Q: The target is subunit IIB of a PTS sugar transporter from Actinomycetota, possibly a single domain of it. How does the starting nanobody sit on it?

Target sequence: MKIIAVCGMGIGTSVLLKMNAEKVLETLGVSAEVQAADISKAKVDGPSADIILTTPELVYQLEKMPGKIVAIDHVFDLVEIREKLSAALS

Starting nanobody: DVQLVESGGGLVQAGGSLGLSCAASGTIFPDNYVGWYRQAPGKQREMVATSLDEGEIDYADSAKGRFTISRDNAKNTVYLQMNSLKPEDTAVYYCNYIEIYPDYTGKEYWGQGTQVTVSS

Here is the predicted structure of the unmutated complex.
Amino acid sequence: MKIIAVCGMGIGTSVLLKMNAEKVLETLGVSAEVQAADISKAKVDGPSADIILTTPELVYQLEKMPGKIVAIDHVFDLVEIREKLSAALS
Amino acid sequence: DVQLVESGGGLVQAGGSLGLSCAASGTIFPDNYVGWYRQAPGKQREMVATSLDEGEIDYADSAKGRFTISRDNAKNTVYLQMNSLKPEDTAVYYCNYIEIYPDYTGKEYWGQGTQVTVSS
């Protein structure tokens, strides 16, 4: 399983989203590769991803990707990330 | 390795103020996230304030208007100024530091915490 984490606020925020997603996946017992990306890389690699974990302002740029688009409002909120990732994985 | 040491905790009366600091040894903060978290007895650790290297600052709703995060990169130190303290602010406060690397990875560090007690 491949997940792309992309945030419009810069590469540091994409890395934070990736790291928090990895924490959530560990607590769920799910094995997945999570990659942080900027929007340009996410558009190139997105067709190969099962989930694109992003923020609301980027959704319309990624909505045509074949995988699931998951929008996270608060990248520091592990409860939100857990709820939305669990729903996408079920 | 980076080592984080929090200080400034203590006992304070409700309505009072307290300043916390977190000194980082070893590593400079070029591309980084710093934050303050707290954990009250029997509760989960919660975010209080965060600062990204580009000046983006976020506060928990419970901290907005009362708490201020700031940084002194020359001293490798991050601060949390807490004003208008309430008994529900009683917790162990931890600083969190994440180094962000050009290869799209990061490394997370936590301090050992400092106790803040607010009496009514």

A: All structures and binding effects here are computed rather than measured, and numbering runs sequentially along each chain. The binder's CDR3 lies along a target helix, with Ile100 against Gly12 and Val15, and Ile98 against Leu16 and Met19. Binder Tyr104 reaches target Ile11, Ala36 and Ala37, while binder Glu108 forms a salt bridge with Lys23. From CDR1, Tyr33 meets target Leu16 and Phe76; from CDR2, Thr50 meets Phe76 and Glu56 meets Met9. Each variant mutates the binder and is compared with the parent, the best design so far.

Q: What happens with Tyr33Val and Tyr104Trp? Besides the contacts just described, the backbone of Tyr104 hydrogen-bonds to target Lys18.

A: Predicted affinity is higher, and this variant becomes the parent. Trp104 loses that bond but adds target Ser14, Val15 and Asp38, plausibly because its larger ring covers more surface. Val33 touches only target Gly12, and binder Asp53 gains hydrogen bonds to the backbone of target Ile11 and Gly12. Either mutation could account for the gain.

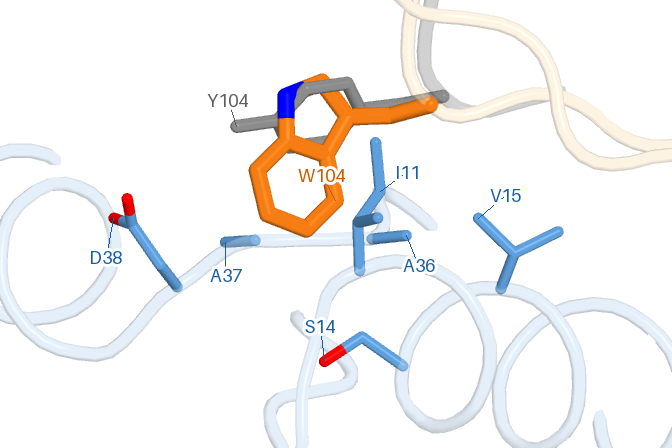
Tyr104Trp beside target Ile11, Ser14, Val15 and Ala36 to Asp38, with the old side chain gray, the new one orange and the target blue. These views use one predicted model apiece and draw its polar contacts as dashes; a bond that most other predictions lack is treated as absent in the text.

Q: Leu52 rests on target Met9, and Glu108 pairs with Lys23. What about Leu52Asn with Glu108Gln?

A: The pair is predicted to be very harmful. No reliable binding mode emerges, so new contacts cannot be described. Losing both a hydrophobic contact and a charge pair is a possible cause.

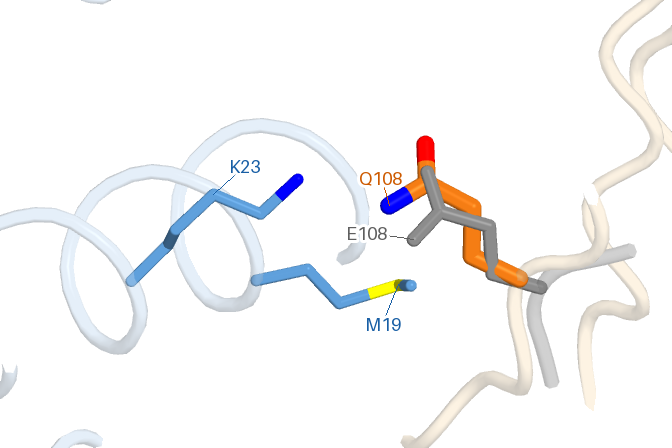
Glu108Gln with target Met19 and Lys23.

Q: And Asp58Tyr with Ile100Asp? Asp58, in CDR2, touches target Phe76, while Ile100 covers Ile11, Gly12 and Val15.

A: This is predicted to destabilize the complex greatly, and the binder's placement becomes uncertain. A carboxylate should be costly against the nonpolar patch under position 100, though Tyr58 may contribute too.

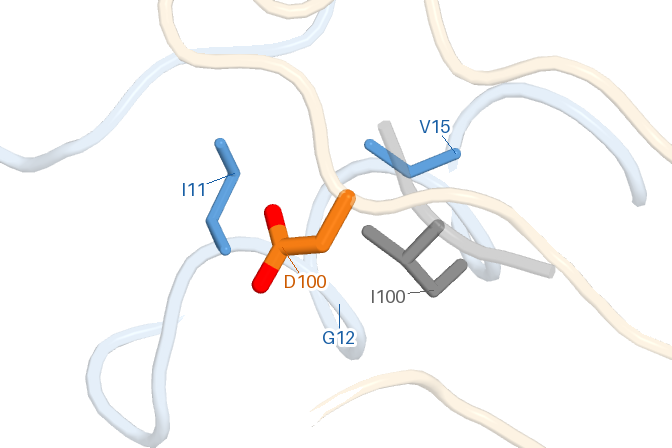
Ile100Asp with target Ile11, Gly12 and Val15.

Q: Asp53 lies against target Gly10 and Gly12, hydrogen-bonding to the backbone from Ile11 to Thr13. How does Asp53Trp fare with Asp58Met, which replaces a neighbor of Phe76?

A: Predicted affinity is lower. The binder adopts another pose, in which Trp53 has no lasting contact and Met58 lies on target Lys18 and Met19. Tryptophan may be too bulky for the site at the start of the helix.

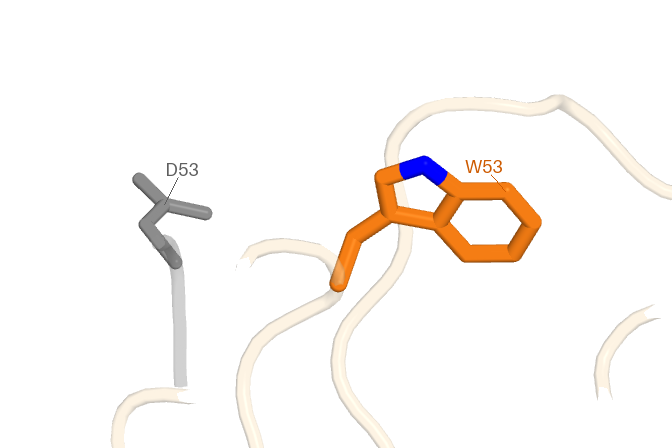
Asp53Trp, with the old binder laid onto the new pose and no target residue near enough to draw.

Q: At the same positions, facing that backbone and Phe76, what do Asp53Glu and Asp58Gln do?

A: They are predicted to be harmless, with no clear gain, so the parent stays. Glu53 keeps the bonds to target Ile11 and Gly12 but not Thr13, and Gln58 still meets Phe76. These similar polar side chains seem to serve about equally well.

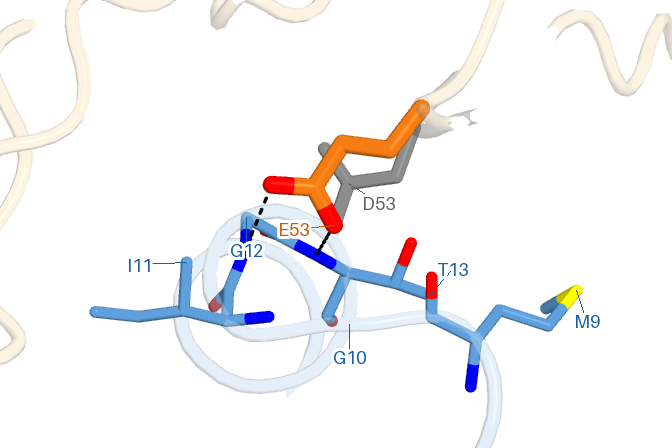
Asp53Glu with target Met9 through Thr13.

Q: Asp58Ser shortens the side chain by target Phe76, and Ile100Leu reshapes the one on Ile11, Gly12 and Val15. What follows?

A: The variant is predicted to destabilize the complex. Ser58 keeps Phe76, but Leu100 misses Ile11, and binder Asp53 loses its bond to that residue's backbone. Isoleucine's branching may fit this patch better, although the serine's effect is not separated.

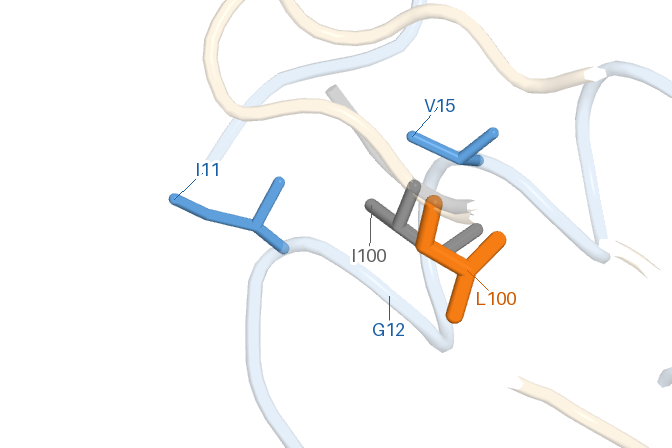
Ile100Leu with target Ile11, Gly12 and Val15.

Q: What if Asp53Ala removes the group bonded to the target backbone, while Asp58Arg reverses the charge by Phe76?

A: Predicted affinity is about unchanged. Ala53 makes no persistent contact, and Arg58 stays on Phe76. The hydrogen bonds of Asp53 therefore look dispensable, perhaps because they barely repay the cost of stripping water from the carboxylate, unless arginine is compensating.

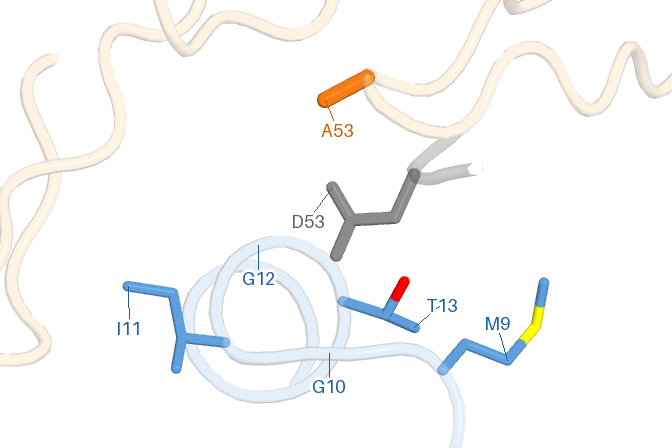
Asp53Ala with target Met9 through Thr13.

Q: Trp104 spans target Ile11, Ser14, Val15 and Ala36 to Asp38. How does Trp104Tyr do alongside Asp58Arg, again at the Phe76 contact?

A: The combination is predicted to be harmless but no improvement, and the parent is retained. Tyr104 holds the same surface except Asp38, while Arg58 moves to target Met9. Either large ring appears workable at 104 in this setting.

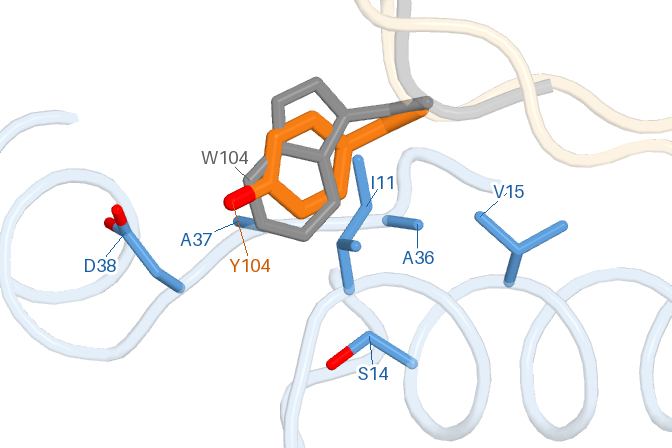
Trp104Tyr with target Ile11, Ser14, Val15 and Ala36 to Asp38.

Q: Val33 touches only target Gly12, and Asp58 only Phe76. What comes of Val33Phe with Asp58Trp?

A: They are predicted to stabilize the complex greatly, making this the new parent. Phe33 covers target Gly12, Thr13, Leu16 and Phe76, and Trp58 covers Met9, Thr13 and Phe76. Together the rings probably bury a largely hydrophobic patch that the smaller residues left open. Binder Asp53 gives up its bonds to Ile11 and Gly12, again suggesting that they matter little.

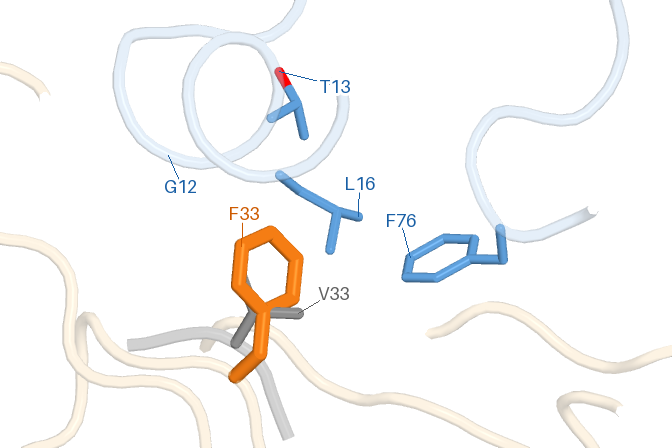
Val33Phe with target Gly12, Thr13, Leu16 and Phe76.

Q: Pro102 grazes target Ile11, and Trp104 spreads from the helix to Asp38. What about Pro102Val and Trp104Phe?

A: Predicted affinity falls. Val102 has no stable contact, and Phe104 keeps only target Ile11, Ala36 and Ala37. The smaller ring's loss of Ser14 and Val15 could explain this, as could a looser CDR3 without proline.

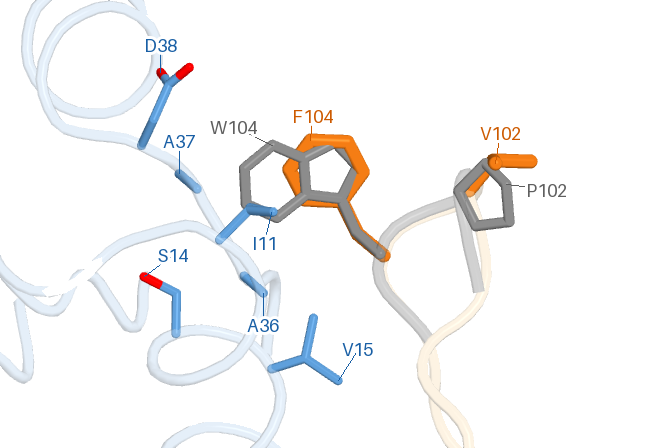
Trp104Phe and Pro102Val with target Ile11, Ser14, Val15 and Ala36 to Asp38.

Q: Thr50 sits against target Phe76, and Lys107 in CDR3 just brushes Met19. How do Thr50Ser and Lys107Arg fare?

A: The pair is predicted to be helpful, and both mutations pass into the new parent. Ser50 still touches Phe76 and Arg107 still only brushes Met19, so the contacts do not explain the gain.

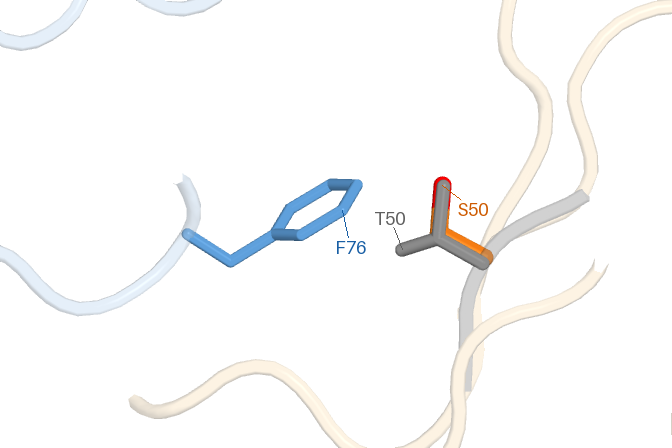
Thr50Ser with target Phe76.

Q: Phe33 lies on target Gly12, Thr13, Leu16 and Phe76, and Leu52 now skims Thr13. What is the effect of Phe33Tyr with Leu52Ile?

A: Predicted affinity is much lower. Tyr33 keeps only Leu16 and Phe76. Ile52 settles on Thr13 and Phe76, while binder Trp58 trades Thr13 for target His74. The added hydroxyl may not fit near the helix start, or isoleucine may displace the rings.

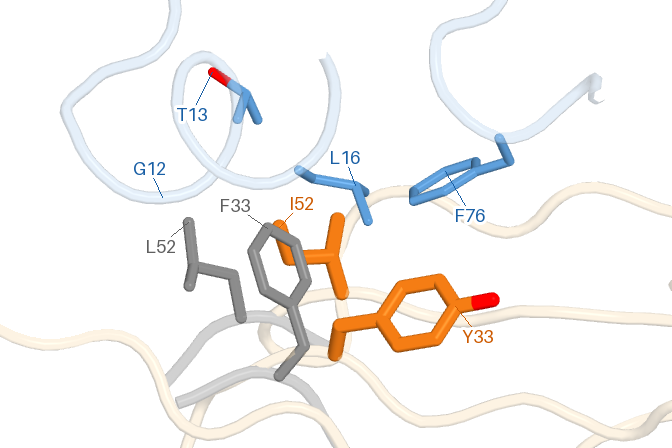
Phe33Tyr and Leu52Ile with target Gly12, Thr13, Leu16 and Phe76.

Q: Trp58 covers target Met9, Thr13 and Phe76, and Trp104 the patch from Ile11 to Asp38. What about Trp58Asn with Trp104Tyr?

A: This is predicted to be very harmful. Asn58 retains only Phe76, Tyr104 loses Asp38, and binder Phe33 slips off Gly12 and Thr13. Since tyrosine at 104 was tolerated in an earlier parent, losing the ring at 58 is the likelier cause.

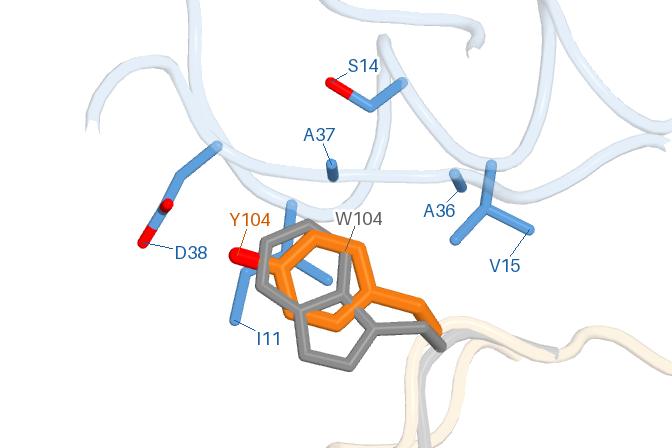
Trp104Tyr with target Ile11, Ser14, Val15 and Ala36 to Asp38.

Q: Suppose Phe33Tyr, at the contact with target Gly12, Thr13, Leu16 and Phe76, comes with Glu56Leu, whose glutamate touches Met9?

A: The variant is predicted to destabilize the complex severely. Leu56 stays on Met9, but Tyr33 again misses Gly12 and Thr13, and binder Trp58 again leaves Thr13. The same pattern with a different partner mutation points toward the hydroxyl, without proving it.

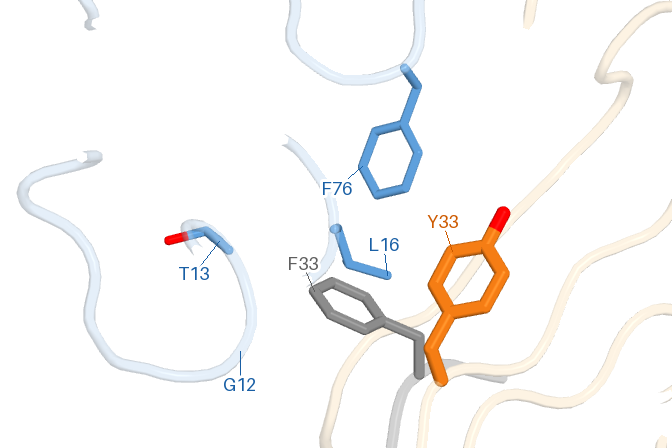
Phe33Tyr with target Gly12, Thr13, Leu16 and Phe76.

Q: Trp58Ala replaces the ring on target Met9, Thr13 and Phe76, and Pro102Glu alters a light contact with Ile11. How does that turn out?

A: Predicted affinity drops sharply. Ala58 reaches only Phe76, and Glu102 holds no consistent contact. As with Asn58, binder Phe33 loses Gly12 and Thr13, suggesting that Trp58 helps seat it. Removing the proline may add to the cost.

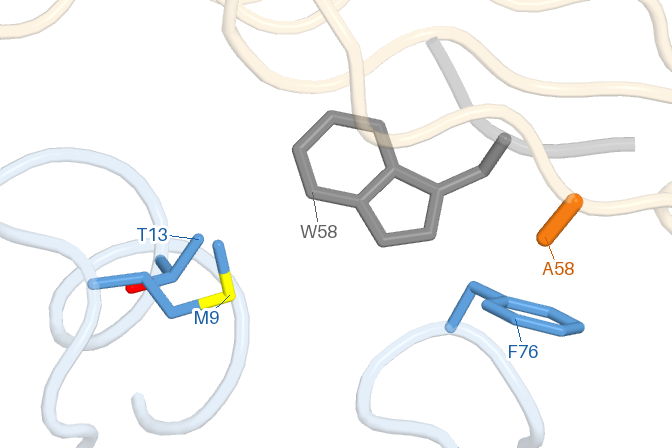
Trp58Ala with target Met9, Thr13 and Phe76.

Q: What about Phe33Leu with Glu108Trp, replacing the ring between target Gly12 and Phe76 and the salt bridge to Lys23?

A: Together they are predicted to be highly harmful. Leu33 keeps only Leu16 and Phe76, while Trp108 lies along target Leu16, Met19 and Lys23. That extra packing apparently cannot make up for the lost charge pair and the reduced coverage at 33.

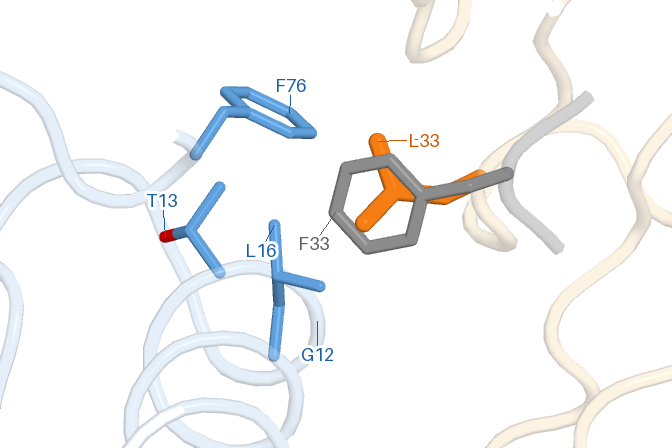
Phe33Leu with target Gly12, Thr13, Leu16 and Phe76.

Q: Gly106 lightly touches target Val15 and Met19, and Arg107 grazes Met19. What do Gly106Gln and Arg107Ala do?

A: They are predicted to destabilize the complex strongly. Gln106 presses on Val15 and Met19 and hydrogen-bonds to target Lys18, while Ala107 has no regular contact. Elsewhere, binder Phe33 loses Gly12, and both it and Trp58 lose Thr13. A side chain at 106 may lever the binder away from that patch, though losing arginine could also matter.

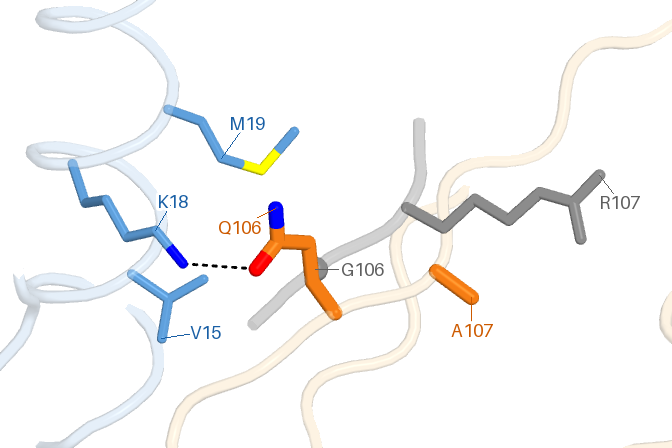
Gly106Gln and Arg107Ala with target Val15, Lys18 and Met19.

Q: Which design is best overall?

A: It is the parent carrying Tyr33Phe, Thr50Ser, Asp58Trp, Tyr104Trp and Lys107Arg. Its predicted affinity is much higher than that of the starting design, and its interface is modelled with confidence.

Final nanobody: DVQLVESGGGLVQAGGSLGLSCAASGTIFPDNFVGWYRQAPGKQREMVASSLDEGEIWYADSAKGRFTISRDNAKNTVYLQMNSLKPEDTAVYYCNYIEIYPDWTGREYWGQGTQVTVSS

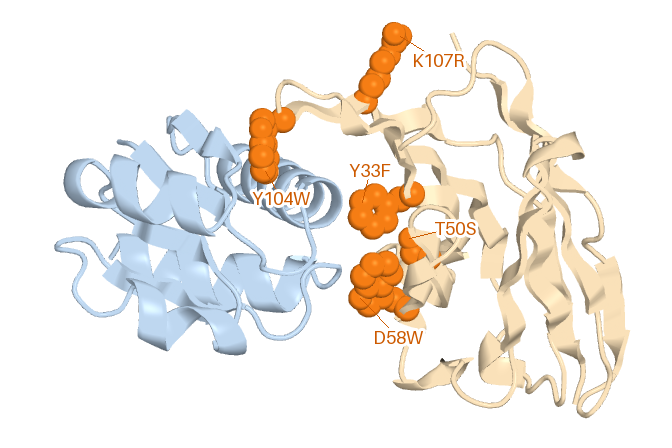
The whole final complex, with the target pale blue, the binder pale orange and the side chains that differ from the start as orange spheres.

Q: What does this target want from a binder?

A: The predictions favor close, mostly hydrophobic coverage of the helix start and nearby Phe76. Binder Phe33 and Trp58 work together over target Met9, Gly12, Thr13, Leu16 and Phe76, with Ser50 and framework Met47 also against Phe76. In CDR3, the predictions favor isoleucine at 100 on target Ile11, Gly12 and Val15, a large aromatic at 104 reaching from the helix to Ala37, and glutamate at 108 opposite Lys23. The backbone hydrogen bonds made by binder Asp53 seem optional.

Because the mutations came in pairs, individual blame is tentative. Still, the predictions argue against tyrosine or leucine in place of Phe33, a small residue in place of Trp58, a charge at 100, bulk at 53, loss of the acid at 108, and replacing Pro102 or Gly106. They favor keeping the central rings seated over adding contacts at the edge.